The target is a DUF1579 domain-containing protein from Bacteroidota.

Target sequence: MKNKSFLFLFLVCSTTYLTAQTPNSNYKLTNEFVNFFVGSWAGDGEFPNGKKISANLTFELTLDSSWISYEHTDKLPNRYKALSMWGVDMLSGQFVAYTFDNFHGHRKFVSDGWKDNKLILTTNEYYPQRGLLFQHFIYEKLTDKSFKMTYETSKDGITWKLGDFLVFSKK

Starting minibinder: MEKLTYEEVAEIVDELVKELENTEDEEEKKELLEQIAYYYVLYAKQDKSDDFSLVYYITNMYMYAKELVEQ

A model of the two together, with the target as the first chain:
Amino acid sequence: MKNKSFLFLFLVCSTTYLTAQTPNSNYKLTNEFVNFFVGSWAGDGEFPNGKKISANLTFELTLDSSWISYEHTDKLPNRYKALSMWGVDMLSGQFVAYTFDNFHGHRKFVSDGWKDNKLILTTNEYYPQRGLLFQHFIYEKLTDKSFKMTYETSKDGITWKLGDFLVFSKK
Amino acid sequence: MEKLTYEEVAEIVDELVKELENTEDEEEKKELLEQIAYYYVLYAKQDKSDDFSLVYYITNMYMYAKELVEQ
Repeated sequence: MKNKSFLFLFLVCSTTYLTAQTPNSNYKLTNEFVNFFVGSWAGDGEFPNGKKISANLTFELTLDSSWISYEHTDKLPNRYKALSMWGVDMLSGQFVAYTFDNFHGHRKFVSDGWKDNKLILTTNEYYPQRGLLFQHFIYEKLTDKSFKMTYETSKDGITWKLGDFLVFSKK
Repeated sequence: MEKLTYEEVAEIVDELVKELENTEDEEEKKELLEQIAYYYVLYAKQDKSDDFSLVYYITNMYMYAKELVEQ
């Protein structure tokens, strides 16, 4: 006696439940997340071969608290510079980052957001001579005033190769 | 032609940059920049490497080398 009605009710509840779990377009960046990153940071790190890298980051809350903008400036001898915008995409509800730099033009990243003191930005880009390439920028809180930033790449989205890392301290 | 490894190319470029930093003669500086540019074109621009860490490293070193020569 519990056949068609139960299946119909279960299906309706499942559909409603799934749509209610989608993040809303009016989400703001959480206060914890914003308060941790906003400010100025200096960092030191390494390439996989042990050669040194240093950079400065500056994070600012902007556009009526809708976005974090940040500048990344490598120190000599490195010349890399980037501007990035972090926020929540209104249509998808997903955490997104738009990054413009002096080496690669621009990249769009998506993320599951700030979880367990870690933000993982992921993109995949097609390169005519390399094929599909997956990229991670990983920001991992170490203390209330430090985080590790890791860049890594993958050909299959499963096995990741280190690009470099830096440990940043808040100024 | 067999591609050099990340470590091999990075070491070659690192030594060229160090030599450029310690060179005062303008013609020798230009020759060193041309050698660095060879690795930049081959491994960073023409994408002879699957290693983006190498592309990032070489691009940084090439831009730095240009600054040293053009200052």

Every structure and effect described here comes from computational prediction, not from measurement.

## Round 1: D47Q, N60M

The binder's loop residue Asp47 formed a salt bridge with target Arg130. Asn60, on helix 3, hydrogen-bonded to the backbone of target Arg79 and Tyr80. The variant was predicted to underperform the baseline, the starting design. It had no reliable pose, perhaps because glutamine lacks the charge and methionine the hydrogen-bonding amide.

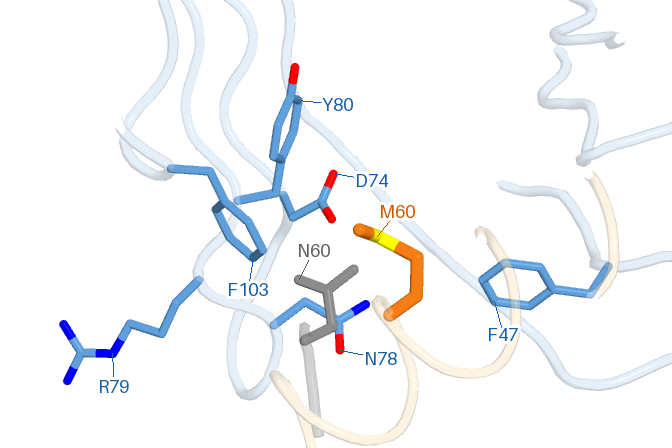
N60M near target Asn78, Arg79, Tyr80 and Phe103, with the old side chain gray, the new one orange and target residues blue. Here and below, any dashes link polar atoms that lie close in one sampled model; the description keeps to bonds found in a majority of the models.

## Round 2: E11R, Y43W

Glu11, on the binder's helix 1, paired with target Lys51, while Tyr43 on helix 2 made no lasting contact. Predicted affinity fell sharply, and the binder could not be placed with confidence. Losing the salt bridge may have mattered, but so may the bulkier ring at 43.

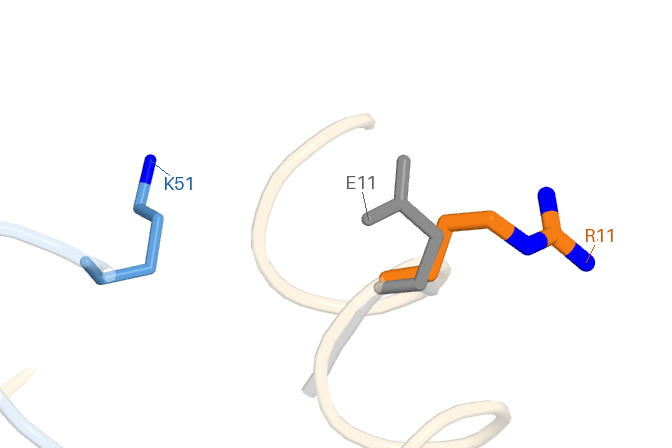
E11R beside target Lys51.

## Round 3: D47K, E67H

Binder Asp47 and Glu67, the latter on helix 3, formed salt bridges with target Arg130 and Arg79, respectively. This was probably a much worse binder, according to the prediction. No clear pose emerged, plausibly because both arginines lost their acidic partners.

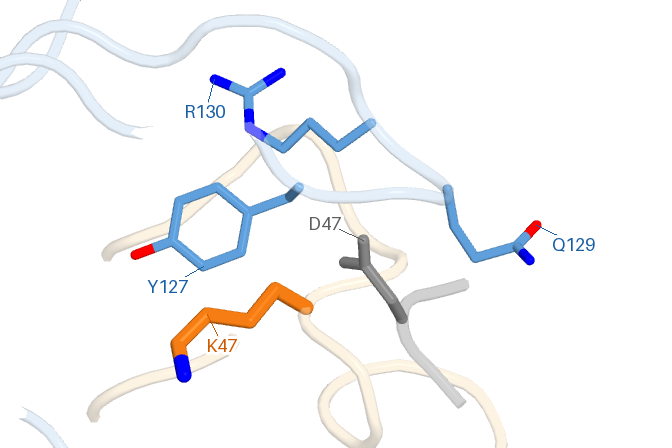
D47K near target Tyr127, Gln129 and Arg130.

## Round 4: E19Q, Q46W, K48V

The binder's loop residue Gln46 only grazed target Gln129. Glu19 (helix 1) and Lys48 (loop) had no stable contacts. Carrying these substitutions, the binder was predicted to be stronger and became the baseline.

In a shifted pose, Trp46 lay against target Pro128 and Gln129, with backbone hydrogen bonds to Gln129 and Arg130. Val48 rested on target Tyr127, and Gln19 stayed off the interface. The added nonpolar contact may have outweighed the loss of binder Asp14's salt bridge with target Lys51.

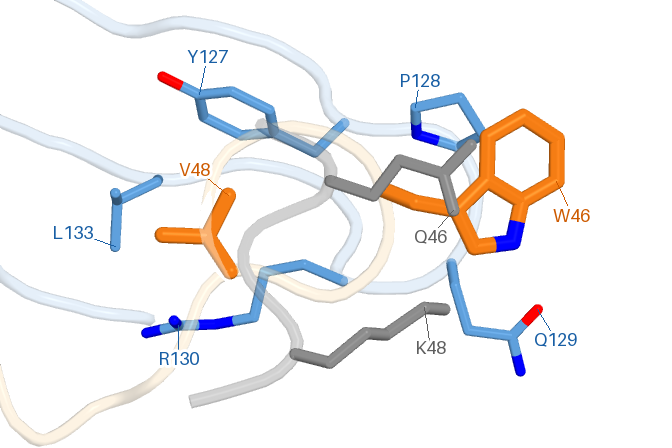
Q46W and K48V near target Tyr127, Pro128, Gln129 and Arg130, with the old binder laid onto the new pose.

## Round 5: Y64R, K66P

On the binder's helix 3, Tyr64 leaned on target Arg79, and Lys66 made no regular contact. Under these substitutions, computed affinity moved steeply downward, leaving no dependable pose. Arginine could repel Arg79, and proline tends to break helices.

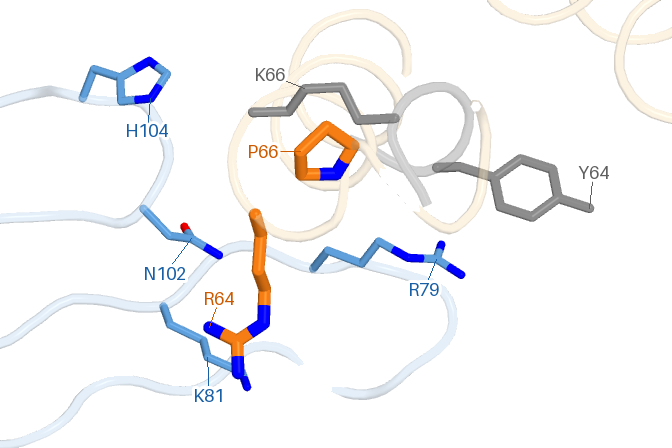
Y64R and K66P near target Arg79 and His104, with the variant laid onto the earlier pose.

## Round 6: E11K, M61S

In the baseline pose, neither binder Glu11 nor Met61 (helix 3) consistently touched the target. The variant was predicted to be affinity-enhancing and was carried forward.

Ser61 hydrogen-bonded to target Lys51, while Lys11 remained free. The pose shifted, restoring binder Asp14's salt bridge with Lys51 and bringing binder Ser53 against target Tyr151. Better polar pairing around Lys51 may explain the gain. A positive charge at 11 was evidently tolerated here, so charge alone need not explain round 2.

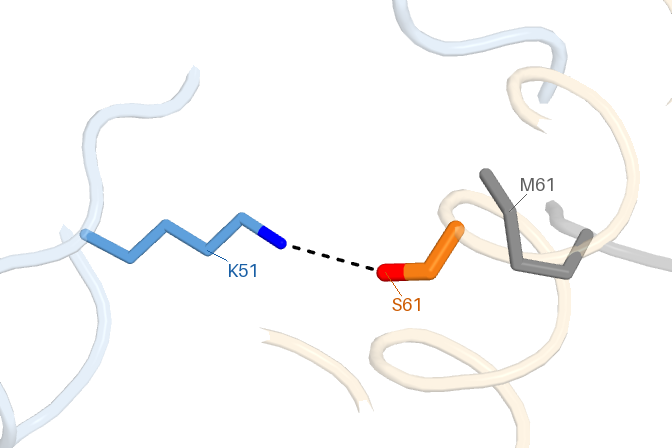
M61S beside target Lys51.

## Round 7: D14N, Y56F, Y57K, E67V

Binder Asp14 and Glu67 paired with target Lys51 and Arg79. On helix 3, Tyr56 nestled against target Phe47, Ile53 and Tyr80 and hydrogen-bonded to Asp74. Its neighbor Tyr57 contacted target Phe47 and Lys51 and hydrogen-bonded to Asn49. The set was predicted to underperform the baseline badly and gave no reliable pose. Acidic charges, a hydroxyl and an aromatic ring vanished together, so no single loss can be blamed.

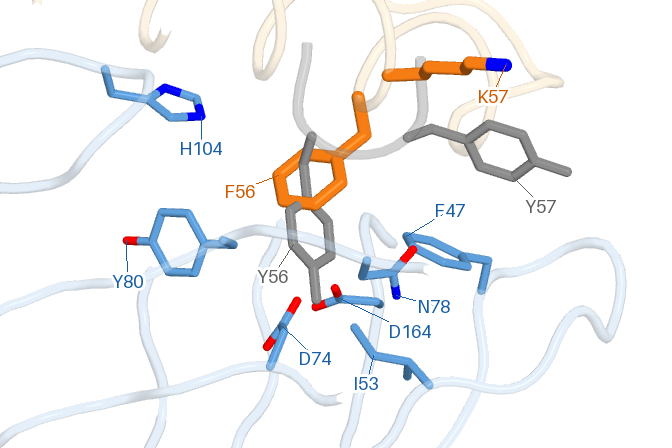
Y56F and Y57K near target Phe47, Ile53, Asp74 and Tyr80.

## Round 8: Y57E, E67W

Binder Tyr57 lay against target Phe47 and Lys51, and Glu67 paired with target Arg79. Predicted affinity fell far below the baseline's. Glu57 gained a salt bridge with Lys51, while Trp67 merely rested on Arg79. The pose moved, and binder Ser53 lost its hydrogen bond to the backbone of target Gly163. The new ion pair apparently could not repay these losses.

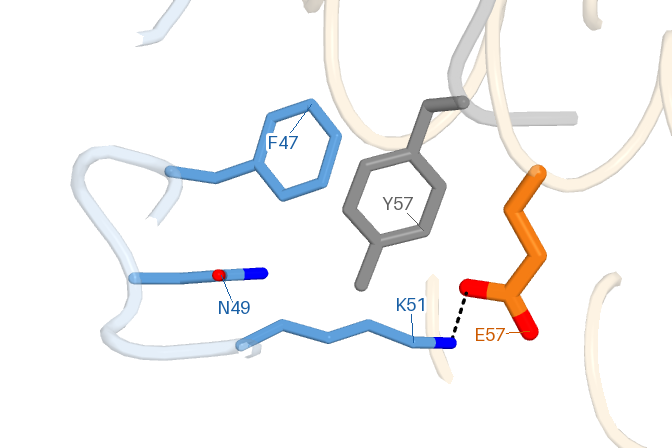
Y57E near target Phe47, Asn49 and Lys51.

## Round 9: E7P, E15D, K18E, L42K

On the binder's helix 1, Glu7 brushed target Lys161. Glu15, Lys18 and helix 2's Leu42 had no persistent target contacts. The prediction indicated a better binder, which became the baseline. None of the new residues engaged the target steadily, so the contacts do not explain the gain.

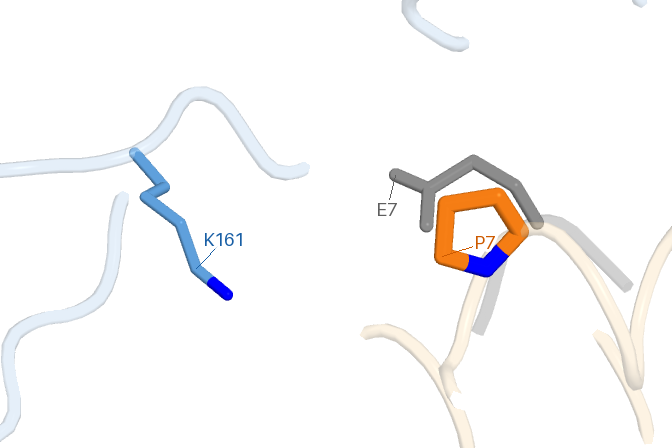
E7P near target Lys161.

## Round 10: D14E, D47N, E67Y

Binder Asp14 and Glu67 formed salt bridges with target Lys51 and Arg79, while Asp47 now only skimmed target Gln129. Carrying these substitutions, the binder was expected to be much weaker.

In the altered pose, Asn47 reached target Arg130 and Leu133, and Tyr67 lay on Arg79. Glu14 lost Lys51 despite keeping its charge. Losing both salt bridges, along with binder Ser53's bond to target Gly163, probably contributed.

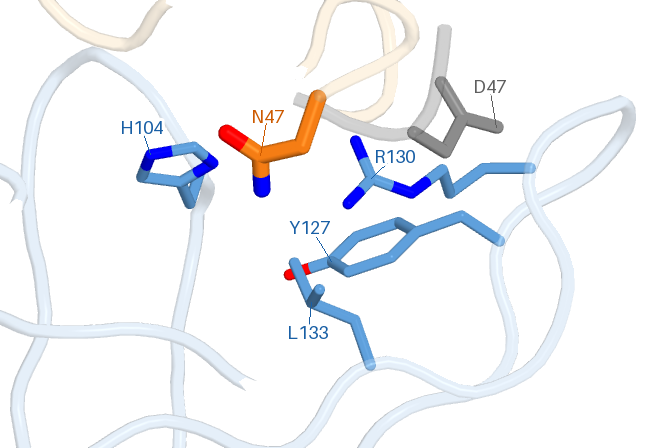
D47N near target Arg130 and Leu133, with the old binder laid onto the new pose.

## Round 11: S49E, Y56W, M63F

The binder's loop residue Ser49 grazed target Arg130, and Tyr56 hydrogen-bonded to target Asp74. Met63, on helix 3, contacted target Arg79 and Phe103. Modelled affinity moved sharply downward, with no convincing pose. The larger rings may have crowded these sites, and tryptophan lacks tyrosine's hydroxyl.

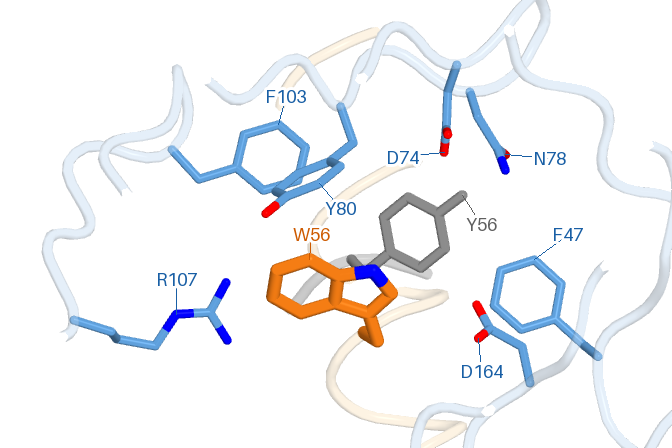
Y56W near target Phe47, Asp74, Tyr80 and Phe103.

## Round 12: V48D, F52Y, S53D

Binder Val48 lightly touched target Gln129 and Arg130. On helix 3, Phe52 sat against target Arg107, Tyr127 and Gln135, and Ser53 hydrogen-bonded to the backbone of target Gly163. The variant was predicted to be strongly affinity-lowering.

Asp48 found no partner, Tyr52 contacted target Arg130 and Tyr151 instead, and Asp53 lost the hydrogen bond while sitting close to target Asp164. Repulsion between those acids is a plausible contributor.

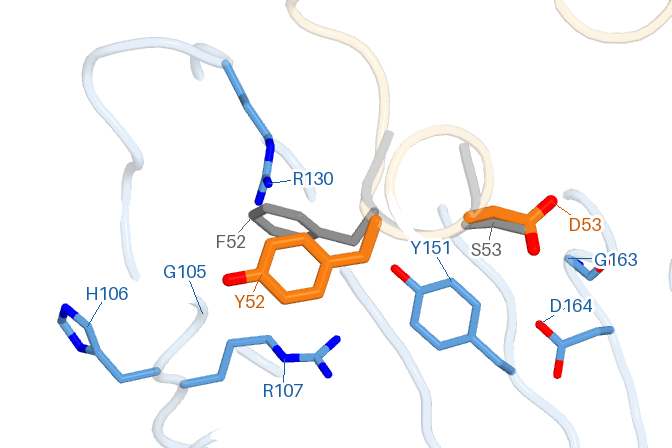
F52Y and S53D near target Arg107, Tyr151, Gly163 and Asp164.

## Round 13: Y56R, Y57A, Y64F

Binder Tyr56 and Tyr57 both contacted target Phe47, and Tyr64 rested on target Pro77. The set was predicted to underperform the baseline by a wide margin, and its pose was uncertain. Arginine could in principle pair with target Asp74, but removing both rings from Phe47 likely cost more.

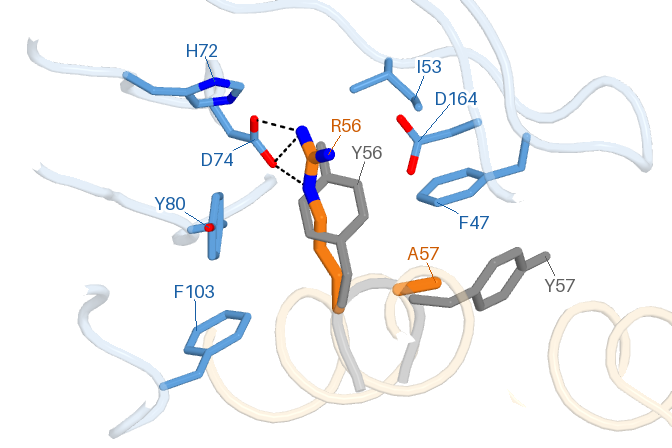
Y56R and Y57A near target Phe47, Ile53, Asp74 and Tyr80.

## Round 14: W46F, V48I, F52Y, Y56K

Binder Trp46 now lay against target His104, Gly105 and Arg107, with Val48 at the interface's edge. Phe52 also contacted Arg107, and Tyr56 hydrogen-bonded to target Asp74. Computed affinity fell steeply, and no trustworthy pose remained. Y56K, the least conservative substitution, is the natural suspect, though it was not tested alone.

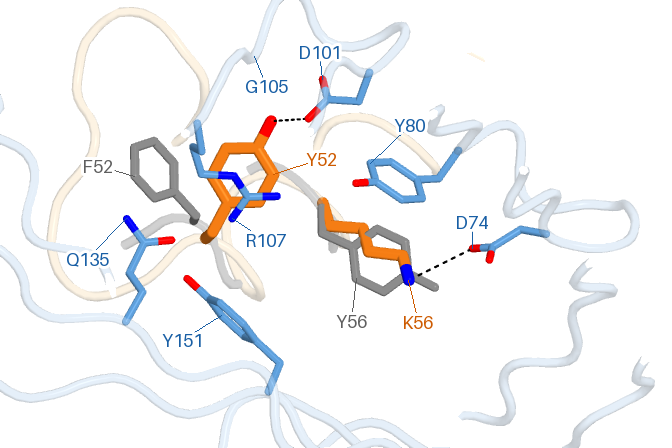
Y56K and F52Y near target Asp74, Tyr80, Arg107 and Gln135.

## Round 15: Y6W, V55A

Binder Tyr6 (helix 1) brushed target Phe47 and Gly163, and Val55 (helix 3) brushed target Phe103. The prediction pointed to a worse binder. Trp6 settled against target Phe47, Pro48 and Asn49, while Ala55 made no lasting contact. Binder Tyr56 lost target Ile53, and Ser61 its bond to target Lys51, suggesting that peripheral packing came at helix 3's expense.

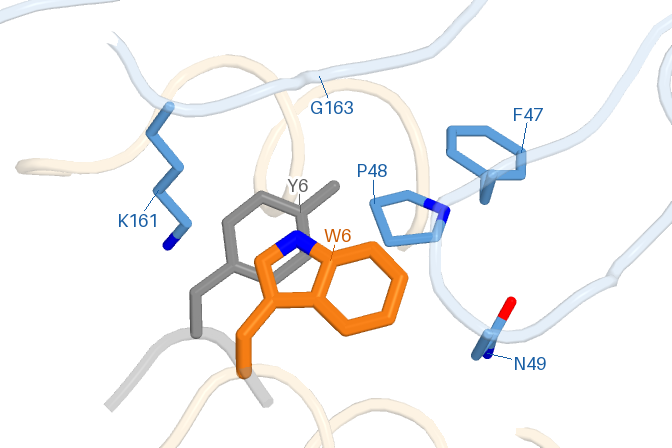
Y6W near target Phe47, Pro48 and Asn49.

## Round 16: W46Y, D47H

Binder Trp46 contacted target His104, Gly105 and Arg107, while Asp47 grazed target Gln129. Carrying this pair, the binder was predicted to be weaker than the baseline. His47 hydrogen-bonded to the backbone of target Phe103 and, through its own backbone, to Arg130, but Tyr46 only skimmed Arg130. The new bonds may not have replaced the tryptophan's broad contact.

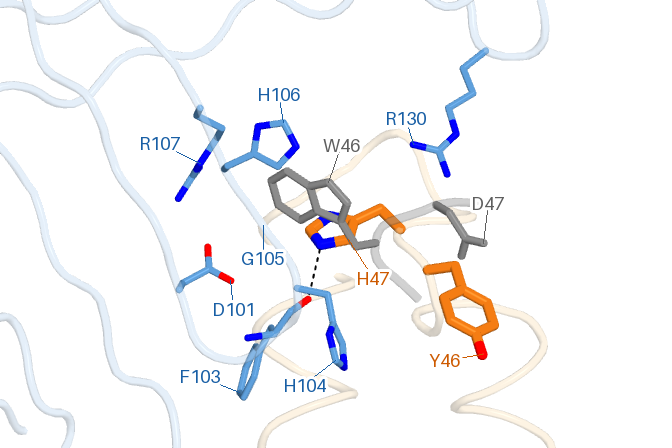
W46Y and D47H near target Phe103, His104, Arg107 and Arg130.

## What the predictions favor

The best design was that of round 9, which retained the substitutions from rounds 4 and 6 and was predicted to bind far better than the start.

Final sequence: MEKLTYPEVAKIVDDLVEQLENTEDEEEKKELLEQIAYYYVKYAKWDVSDDFSLVYYITNSYMYAKELVEQ

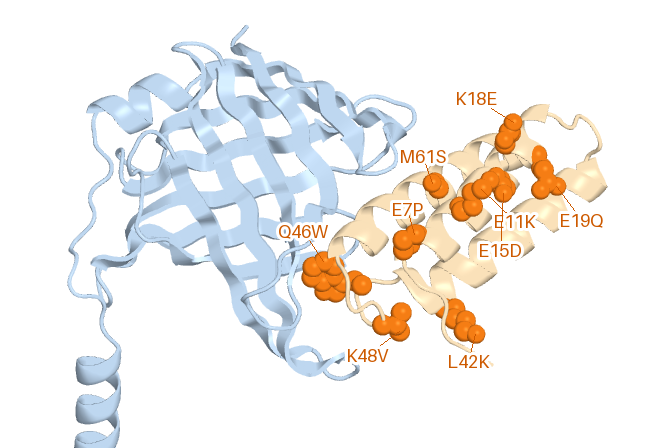
The final complex, with the target pale blue, the binder pale orange and side chains that differ from the start as orange spheres.

The predictions favor an interface carried by the binder's helix 3 and the preceding loop, although no substitution was tested alone. They favor tyrosines at 56 and 57 against target Phe47, hydrogen-bonding to Asp74 and Asn49, with Phe52 and Trp46 against target Arg107. Neutral polar side chains suit 53, 60 and 61: serine by target Gly163, asparagine by the Arg79 and Tyr80 backbone, and serine by Lys51. Binder Thr59 and Met63 cover target Phe103, and Tyr64 covers Pro77. At the edges, binder Asp14, Asp50 and Glu67 supply acids for target Lys51, Lys155 and Arg79.

The predictions argue against replacing binder Tyr56, Tyr57, Glu67 or even the lightly engaged Asp47, since every variant that did so fared worse. They also caution against an acid beside target Asp164, a proline within helix 3, and peripheral contacts gained at the cost of central ones.